The target is a DUF4258 domain-containing protein from Actinomycetes: MPRKITIHGEERLRQRGITREDVESALNRPHRVKPGQLGSKWVYGYDTEGRILKVCISTNDENTVITAARPDSN

The starting binder is a nanobody, numbered sequentially along its chain: QVQLVESGGGLVQAGGSLRLSCTASGRTFSTYDMAWFRQAPGKERDRVSAIAWNSGITWYHDSVKGRFTISRDNAKNTVYLQMNSLKPEDTAVYYCAAIELDPRDGDKLSYYWGQGTQVTVSS

Predicted starting complex, target first:
């Protein structure tokens, strides 16, 4: 099934320069999963270039992407 | 926390091969993503290859795909870069990096760097 991205999530991806391919790659290649706010979880995975991307998905429908962002680095 | 020492650099003719090694000391090698970067004079440090800590999935910069192979041996705390079919444009200082997500809330990456090893490819 194709993944859905919320309207807010699509705007955040565009603002941050994160492609749908990066999100798909990260969800399919997880590094770590952490709980999010109620009804969500964060998947830390590897984008198409092997960089860590954190993707927030709905726990009720794991095909729904709420947002994505890059972690800060030192 | 972790110290990284690269070795295996040197001078080689175009078309030749080198194998770089990076040995980690300290704790928890098996929990780091490992990567090789390179930096030529006057250029930014570029990611050459990476290998995931858990899955062992690998990534390669397009300019090295098919020629370079990253691997790791957790029992020896060592990551390798096998470099075949070397070209003069591969000339650079090669750096090993260990990459850790901050254990607090996972919002920060920590990079730990080796001191680098020179690779020079003559034509």
């Amino acid at each position: 099934m194709p993944r859905k991205i919320t309207i807010h999530g699509e705007e955040r991806l565009r603002q941050r320069g994160i492609t749908r391919e990066d999100v798909e790659s990260a969800l399919n290649r997880p590094h770590r999963v952490k709980p999010g706010q109620l009804g969500s979880k964060w998947v830390y995975g590897y984008d198409t270039e092997g960089r860590i991307l954190k993707v927030c998905i709905s726990t009720n429908d794991e095909n729904t992407v709420i947002t994505a962002a890059r972690p800060d680095s030192n | 926390q972790v110290q990284l020492v690269e070795s295996g650099g040197g001078l080689v003719q175009a078309g030749g091969s080198l194998r770089l090694s990076c040995t980690a000391s300290g704790r928890t090698f098996s929990t780091y993503d490992m990567a090789w970067f390179r930096q030529a004079p006057g250029k930014e440090r570029d990611r050459v290859s990476a290998i995931a800590w858990n899955s062992g999935i690998t990534w390669y910069h397009d300019s090295v795909k098919g020629r370079f192979t990253i691997s790791r041996d957790n029992a020896k705390n060592t990551v390798y870069l096998q470099m075949n079919s070397l070209k003069p444009e591969d000339t650079a200082v090669y750096y090993c990096a260990a990459i850790e997500l901050d254990p607090r809330d996972g919002d920060k990456l920590s990079y730990y760097w080796g001191q680098g090893t020179q690779v020079t490819v003559s034509s």

All structures and outcomes here are computed predictions, and none has been checked by experiment.

The first variant changes binder Asp33 to Thr and Leu101 to Trp, and scores below the starting design, which remains the baseline. Asp33 in CDR1 hydrogen-bonds to target Tyr46, while Leu101 in CDR3 rests against target His31 and Tyr44. The variant cannot be placed reliably on the target. Branched threonine or bulky tryptophan may crowd these rings, but their effects are not separated.

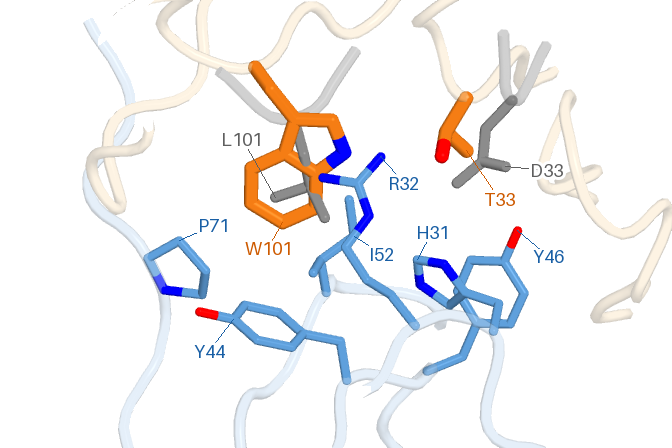
Binder Asp33 to Thr and Leu101 to Trp, with old side chains in gray, new ones in orange, and target residues including His31, Tyr44 and Tyr46 in blue. Here and below, any dashes link polar atoms that lie close in one sampled model; the text goes by what most predictions agree on, which may be fewer bonds.

Changing Ala52 to Ser in CDR2 leaves the score about level, and alanine is retained. Either side chain lies against target Tyr46, so the hydroxyl offers no evident advantage. Binder Ile57 gains contact with that tyrosine, while Trp53 and Trp59 give up some packing.

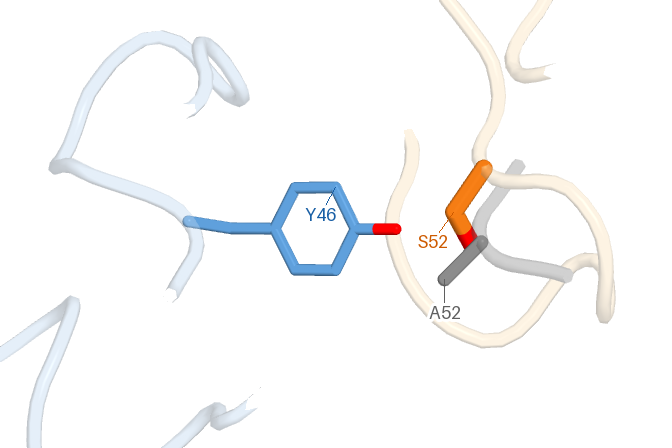
Binder Ala52 to Ser, beside target Tyr46.

Leu101 to Arg with Ser110 to Gly, both in CDR3, is expected to reduce affinity greatly. No dependable binding mode emerges. Arginine puts a charge where leucine meets target His31 and Tyr44, and glycine, replacing a serine that only grazes target Asn74, may loosen the loop.

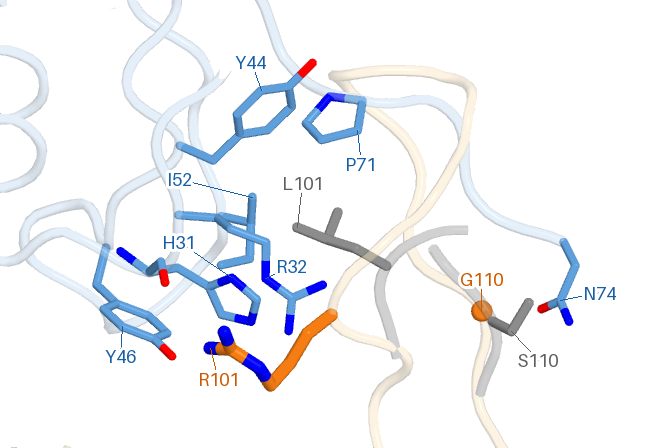
Binder Leu101 to Arg and Ser110 to Gly, overlaid on the baseline pose near target His31, Tyr44 and Asn74.

A variant combining Ile57 to Trp, Ser110 to Thr and Tyr111 to Pro scores far below the baseline. Binder Ile57 normally contacts target Arg29, and Tyr111 lies against target Ser73 with a backbone hydrogen bond to Asn74. The new contacts are uncertain. Tryptophan may be too large, or proline may distort the backbone that meets the target's C-terminus.

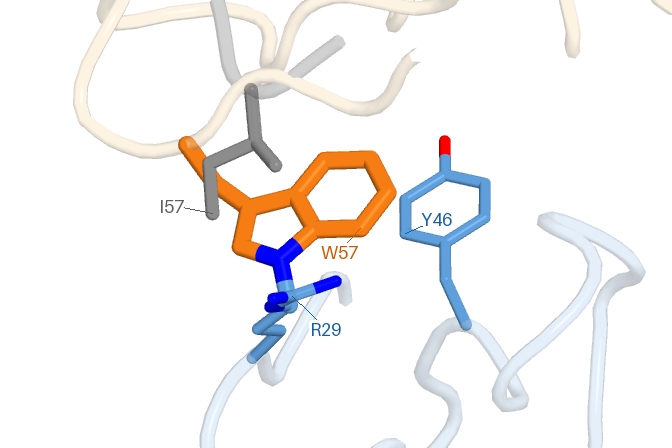
Binder Ile57 to Trp, with target Arg29 and Tyr46.

Trp59 to Leu alone is expected to give a much weaker binder. This CDR2 tryptophan spreads across target Tyr46, Glu49 and Gly50, and with leucine the complex is no longer well defined. A smaller aliphatic side chain probably cannot cover the surface that the flat indole does.

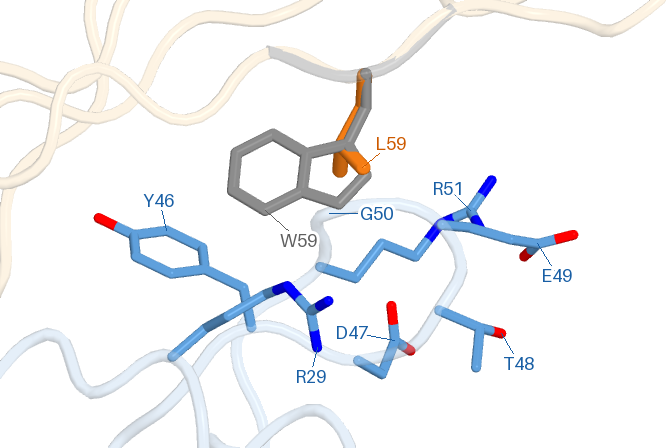
Binder Trp59 to Leu, overlaid on the baseline pose with target Arg29 and Tyr46 through Arg51.

With Asp33 to Ser and Ser55 to Glu, the design scores above the baseline and replaces it. Ser33 keeps the hydrogen bond to target Tyr46 with less bulk and no charge. This may let the tyrosine settle against CDR2, where binder Ala50 now touches it and the Ile51 backbone hydrogen-bonds to it. Glu55, in CDR2, only brushes target Pro30 and His31, and that histidine loses its hydrogen bond with binder Trp53. Neither change can be credited alone.

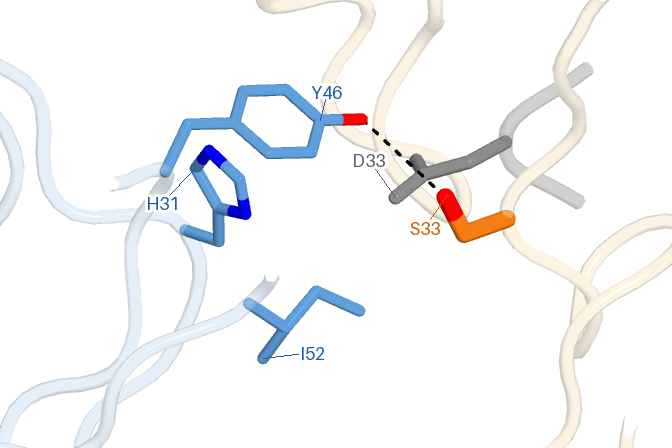
Binder Asp33 to Ser, with target His31, Tyr46 and Ile52.

The combination of Phe29 to Asp, Asn54 to Ile and Ile57 to Val is superior by the score and is carried forward. Binder positions 29 and 54 have no persistent target contact in either design, and Val57 meets target Arg29 and His31 as isoleucine does, so the changed residues' contacts do not explain the gain. It may be indirect: binder Tyr32 now hydrogen-bonds to target His31 and takes over from Trp53 in packing against His31 and Arg32.

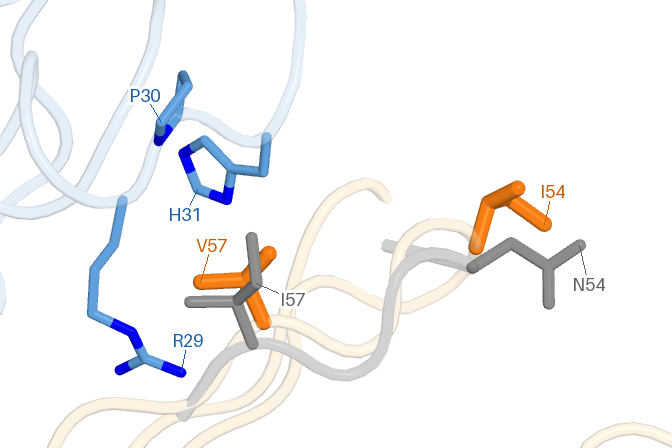
Binder Asn54 to Ile and Ile57 to Val, with target Arg29, Pro30 and His31.

Changing Leu109 to Gln and Ser110 to Lys in CDR3 is expected to enhance affinity, and both enter the baseline. Gln109 gives up leucine's contact with target Ile52 but still lies against Pro71, adds a hydrogen bond to that proline's backbone, and preserves main-chain pairing with Asp72 and Asn74. An amide plausibly suits this accessible stretch of backbone. Lys110 only skims target Asn74. Elsewhere, binder Tyr32 reaches target Tyr44, Glu55 settles against target Arg32, and framework Arg47 hydrogen-bonds to the backbone of target Glu49.

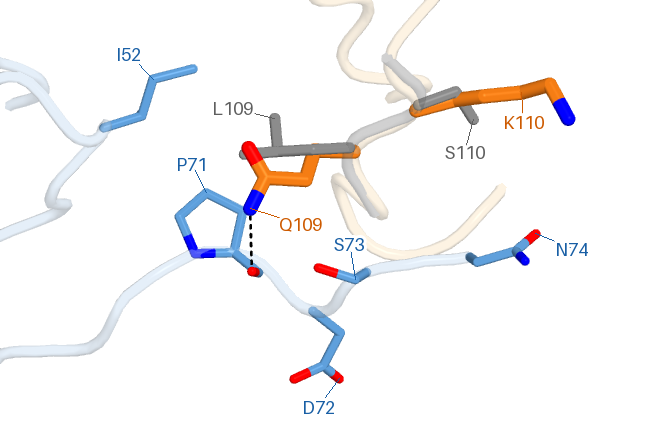
Binder Leu109 to Gln and Ser110 to Lys, with target Ile52 and Pro71 through Asn74.

Glu55 to Gly scores far below this baseline. The glutamate lies against target His31 and Arg32 and forms a salt bridge with the arginine. With glycine the binder shifts, leaving position 55 in faint contact with target Asn60 and breaking hydrogen bonds to target Arg29, Tyr46 and Thr48. Glu55 therefore appears to help hold CDR2 in register.

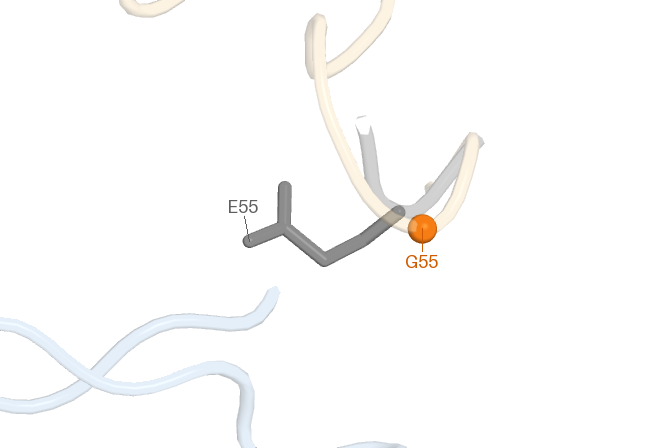
Binder Glu55 to Gly, with the baseline binder superimposed on the variant's pose.

Tyr32 to Ser together with Glu55 to Lys is markedly inferior by the score. Ser32 still touches target His31 and Ile52 and gains a backbone hydrogen bond to Tyr46, but lacks tyrosine's hydrogen bond to His31 and its reach to Arg32 and Tyr44. Lys55 forfeits the salt bridge and may be repelled by target Arg32.

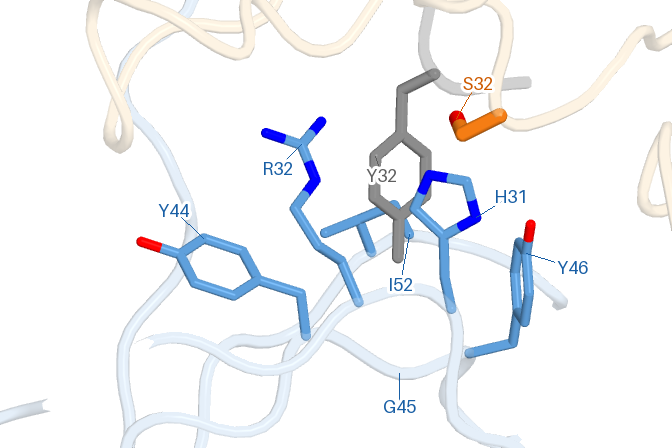
Binder Tyr32 to Ser, with target His31, Arg32, Tyr44, Tyr46 and Ile52.

Leu101 to Lys is expected to reduce affinity sharply. In the baseline, this leucine sits among target Tyr44, Ile52 and Pro71, whereas the variant has no convincing placement. The likely cost is burying a charge in a largely nonpolar patch, consistent with the earlier variant containing Arg101.

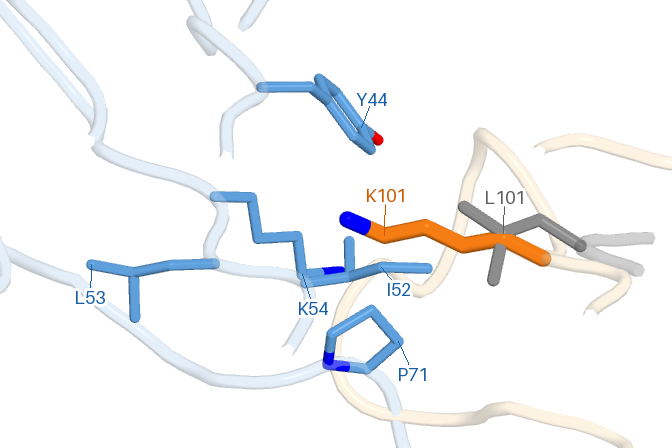
Binder Leu101 to Lys, overlaid on the baseline pose with target Tyr44, Ile52, Lys54 and Pro71.

A variant with Ser33 to Asp and Glu55 to Arg scores far below the baseline. Position 33 touches the target only lightly with either residue. Arg55 merely grazes target Pro30 and His31, the salt bridge is gone, and binder Tyr32 disengages from target His31 and Arg32. Charge reversal is a plausible cause, although the restored aspartate may contribute.

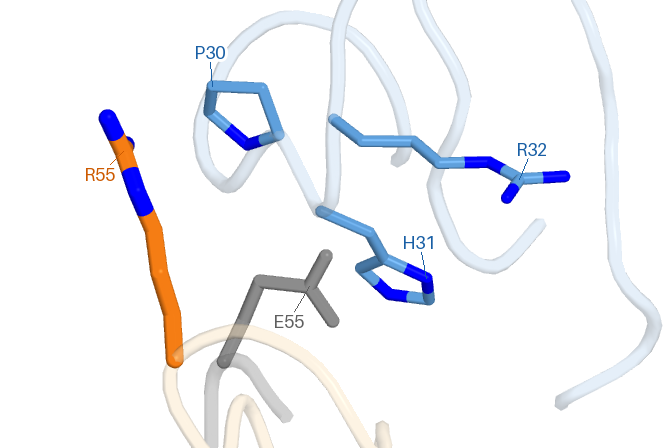
Binder Glu55 to Arg, with target Pro30, His31 and Arg32.

Ser33 to Thr, Ala52 to Pro and Val57 to Ile together are expected to make a much weaker binder. Ala52 contacts target His31 and hydrogen-bonds through its backbone to Tyr46, while Val57 meets target Arg29 and His31. The variant's contacts are unresolved. Each change adds bulk to a closely fitted region, and proline may also disturb the backbone bond.

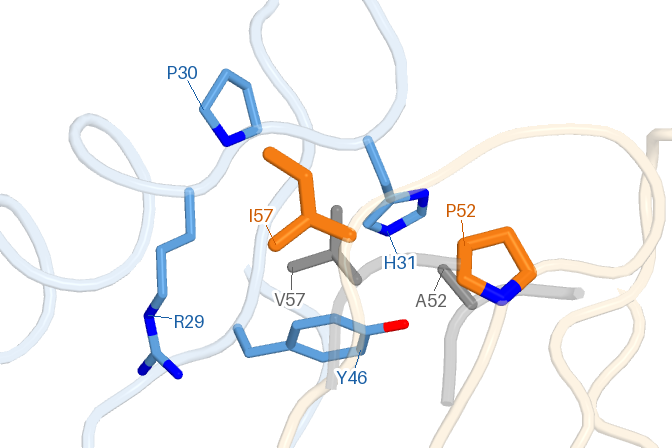
Binder Ala52 to Pro and Val57 to Ile, with target Arg29, Pro30, His31 and Tyr46.

Changing Glu55 to Phe, Ile99 to Leu and Pro103 to Asp gives a design far inferior by the score. In the baseline CDR3, Ile99 rests on target Ile52 and Pro103 just reaches target Lys34. No reliable complex is predicted for the variant. Phenylalanine cannot replace the salt bridge to target Arg32, though the CDR3 changes may matter too.

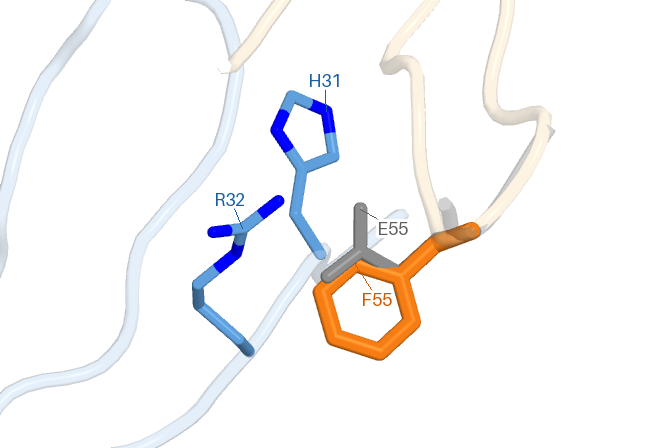
Binder Glu55 to Phe, overlaid on the baseline pose with target His31 and Arg32.

Asp107 to Asn in CDR3 is expected to enhance affinity, and this variant becomes the baseline. Aspartate forms a salt bridge with target Lys34 and a hydrogen bond to Tyr44. Asparagine instead hydrogen-bonds to target Lys54 and pairs main chains with Asp72. The backbone of binder Asp105 now bonds to target Tyr44 and Lys54, and Gln109 to target Ser73. The neutral amide seems to permit a network that outweighs the lost ion pair.

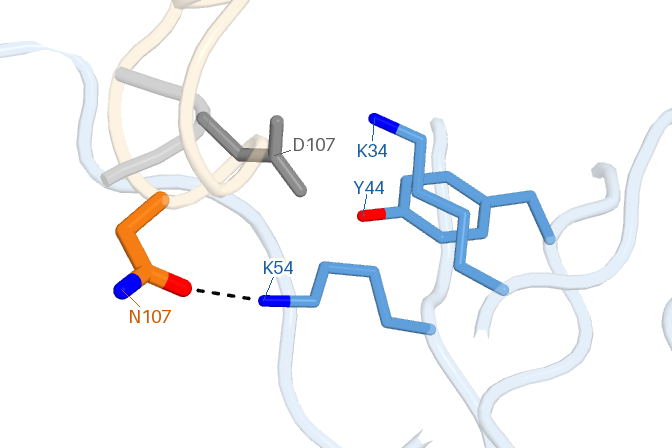
Binder Asp107 to Asn, with target Lys34, Tyr44 and Lys54.

With Tyr32 to Trp, Ala52 to Arg and Lys108 to Gly, the design scores far below the baseline. Binder Tyr32 and Ala52 both fit against target His31, so larger replacements may clash there, while Lys108 only brushes target Pro71 and Asp72. The variant's orientation is too uncertain to confirm this.

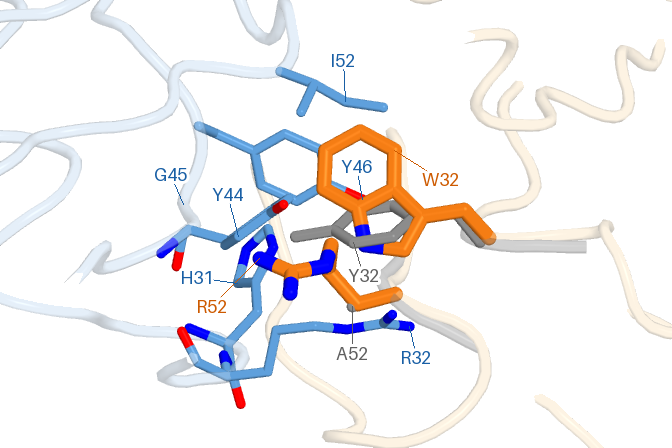
Binder Tyr32 to Trp and Ala52 to Arg, overlaid on the baseline pose with target His31, Arg32, Tyr44 and Tyr46.

Asp105 to Gly with Gly106 to Pro is expected to reduce affinity substantially. The Asp105 backbone bonds to target Tyr44 and Lys54, with Gly106 lightly touching both, and the variant finds no settled position. Moving the flexible glycine and introducing a rigid proline probably disfavors the CDR3 shape behind those bonds.

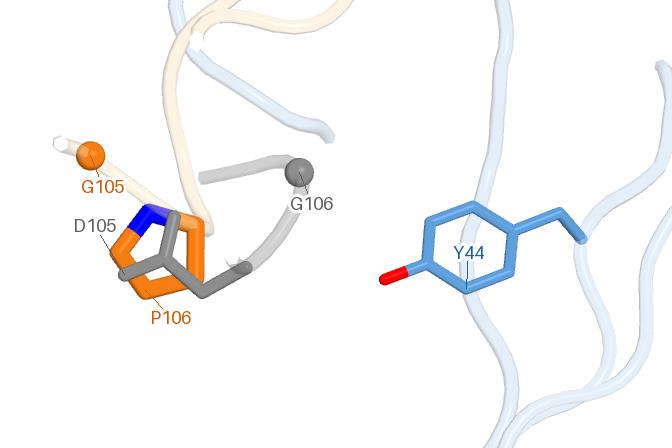
Binder Asp105 to Gly and Gly106 to Pro, beside target Tyr44.

Ser33 to Pro is greatly inferior by the score, so serine stays. Ser33 makes only slight contact with target Tyr46. Proline gains packing against target Ile52, but neighboring binder Tyr32 loses its hold on target His31 and Arg32. Position 33 may matter mainly for how it lets CDR1 present Tyr32.

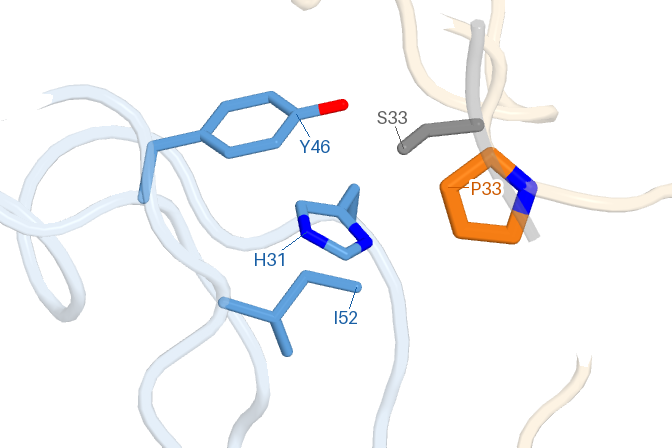
Binder Ser33 to Pro, with target His31, Tyr46 and Ile52.

The best design overall carries Phe29 to Asp, Asp33 to Ser, Asn54 to Ile, Ser55 to Glu, Ile57 to Val, Asp107 to Asn, Leu109 to Gln and Ser110 to Lys. It scores far above the start, and its interface is predicted with confidence.

Its sequence is: QVQLVESGGGLVQAGGSLRLSCTASGRTDSTYSMAWFRQAPGKERDRVSAIAWIEGVTWYHDSVKGRFTISRDNAKNTVYLQMNSLKPEDTAVYYCAAIELDPRDGNKQKYYWGQGTQVTVSS

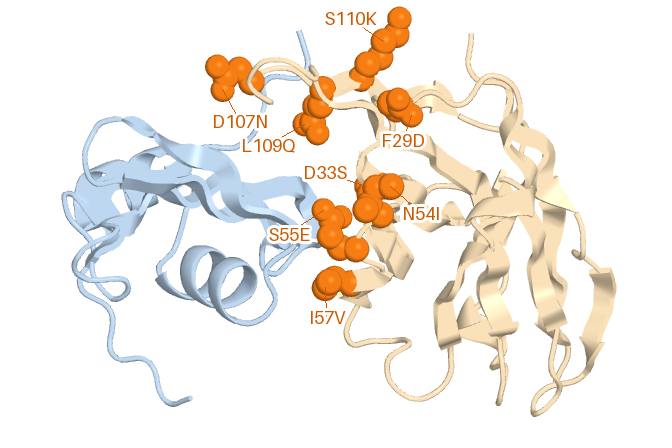
The whole final complex, with the target in pale blue, the binder in pale orange, and side chains that differ from the start as orange spheres.

The predictions favor a binder that covers the target's His31, Tyr44 and Tyr46 with closely fitted side chains: tyrosine at binder position 32, a broad tryptophan at 59 and nonpolar leucine at 101. Small residues at 33 and 52 appear to leave room for the CDR2 backbone to bond to target Tyr46, with compact Val57 beside target Arg29. Around this core, they favor glutamate at 55 opposite target Arg32, and neutral amides at 107 and 109 that hydrogen-bond to target Lys54 and the C-terminal segment.

Single changes argue against glycine at binder position 55, leucine at 59, lysine at 101 and proline at 33. Less directly, combined changes argue against positive charge at 55, replacing Tyr32, added bulk at 52 or 57, and prolines where the binder's backbone meets the target.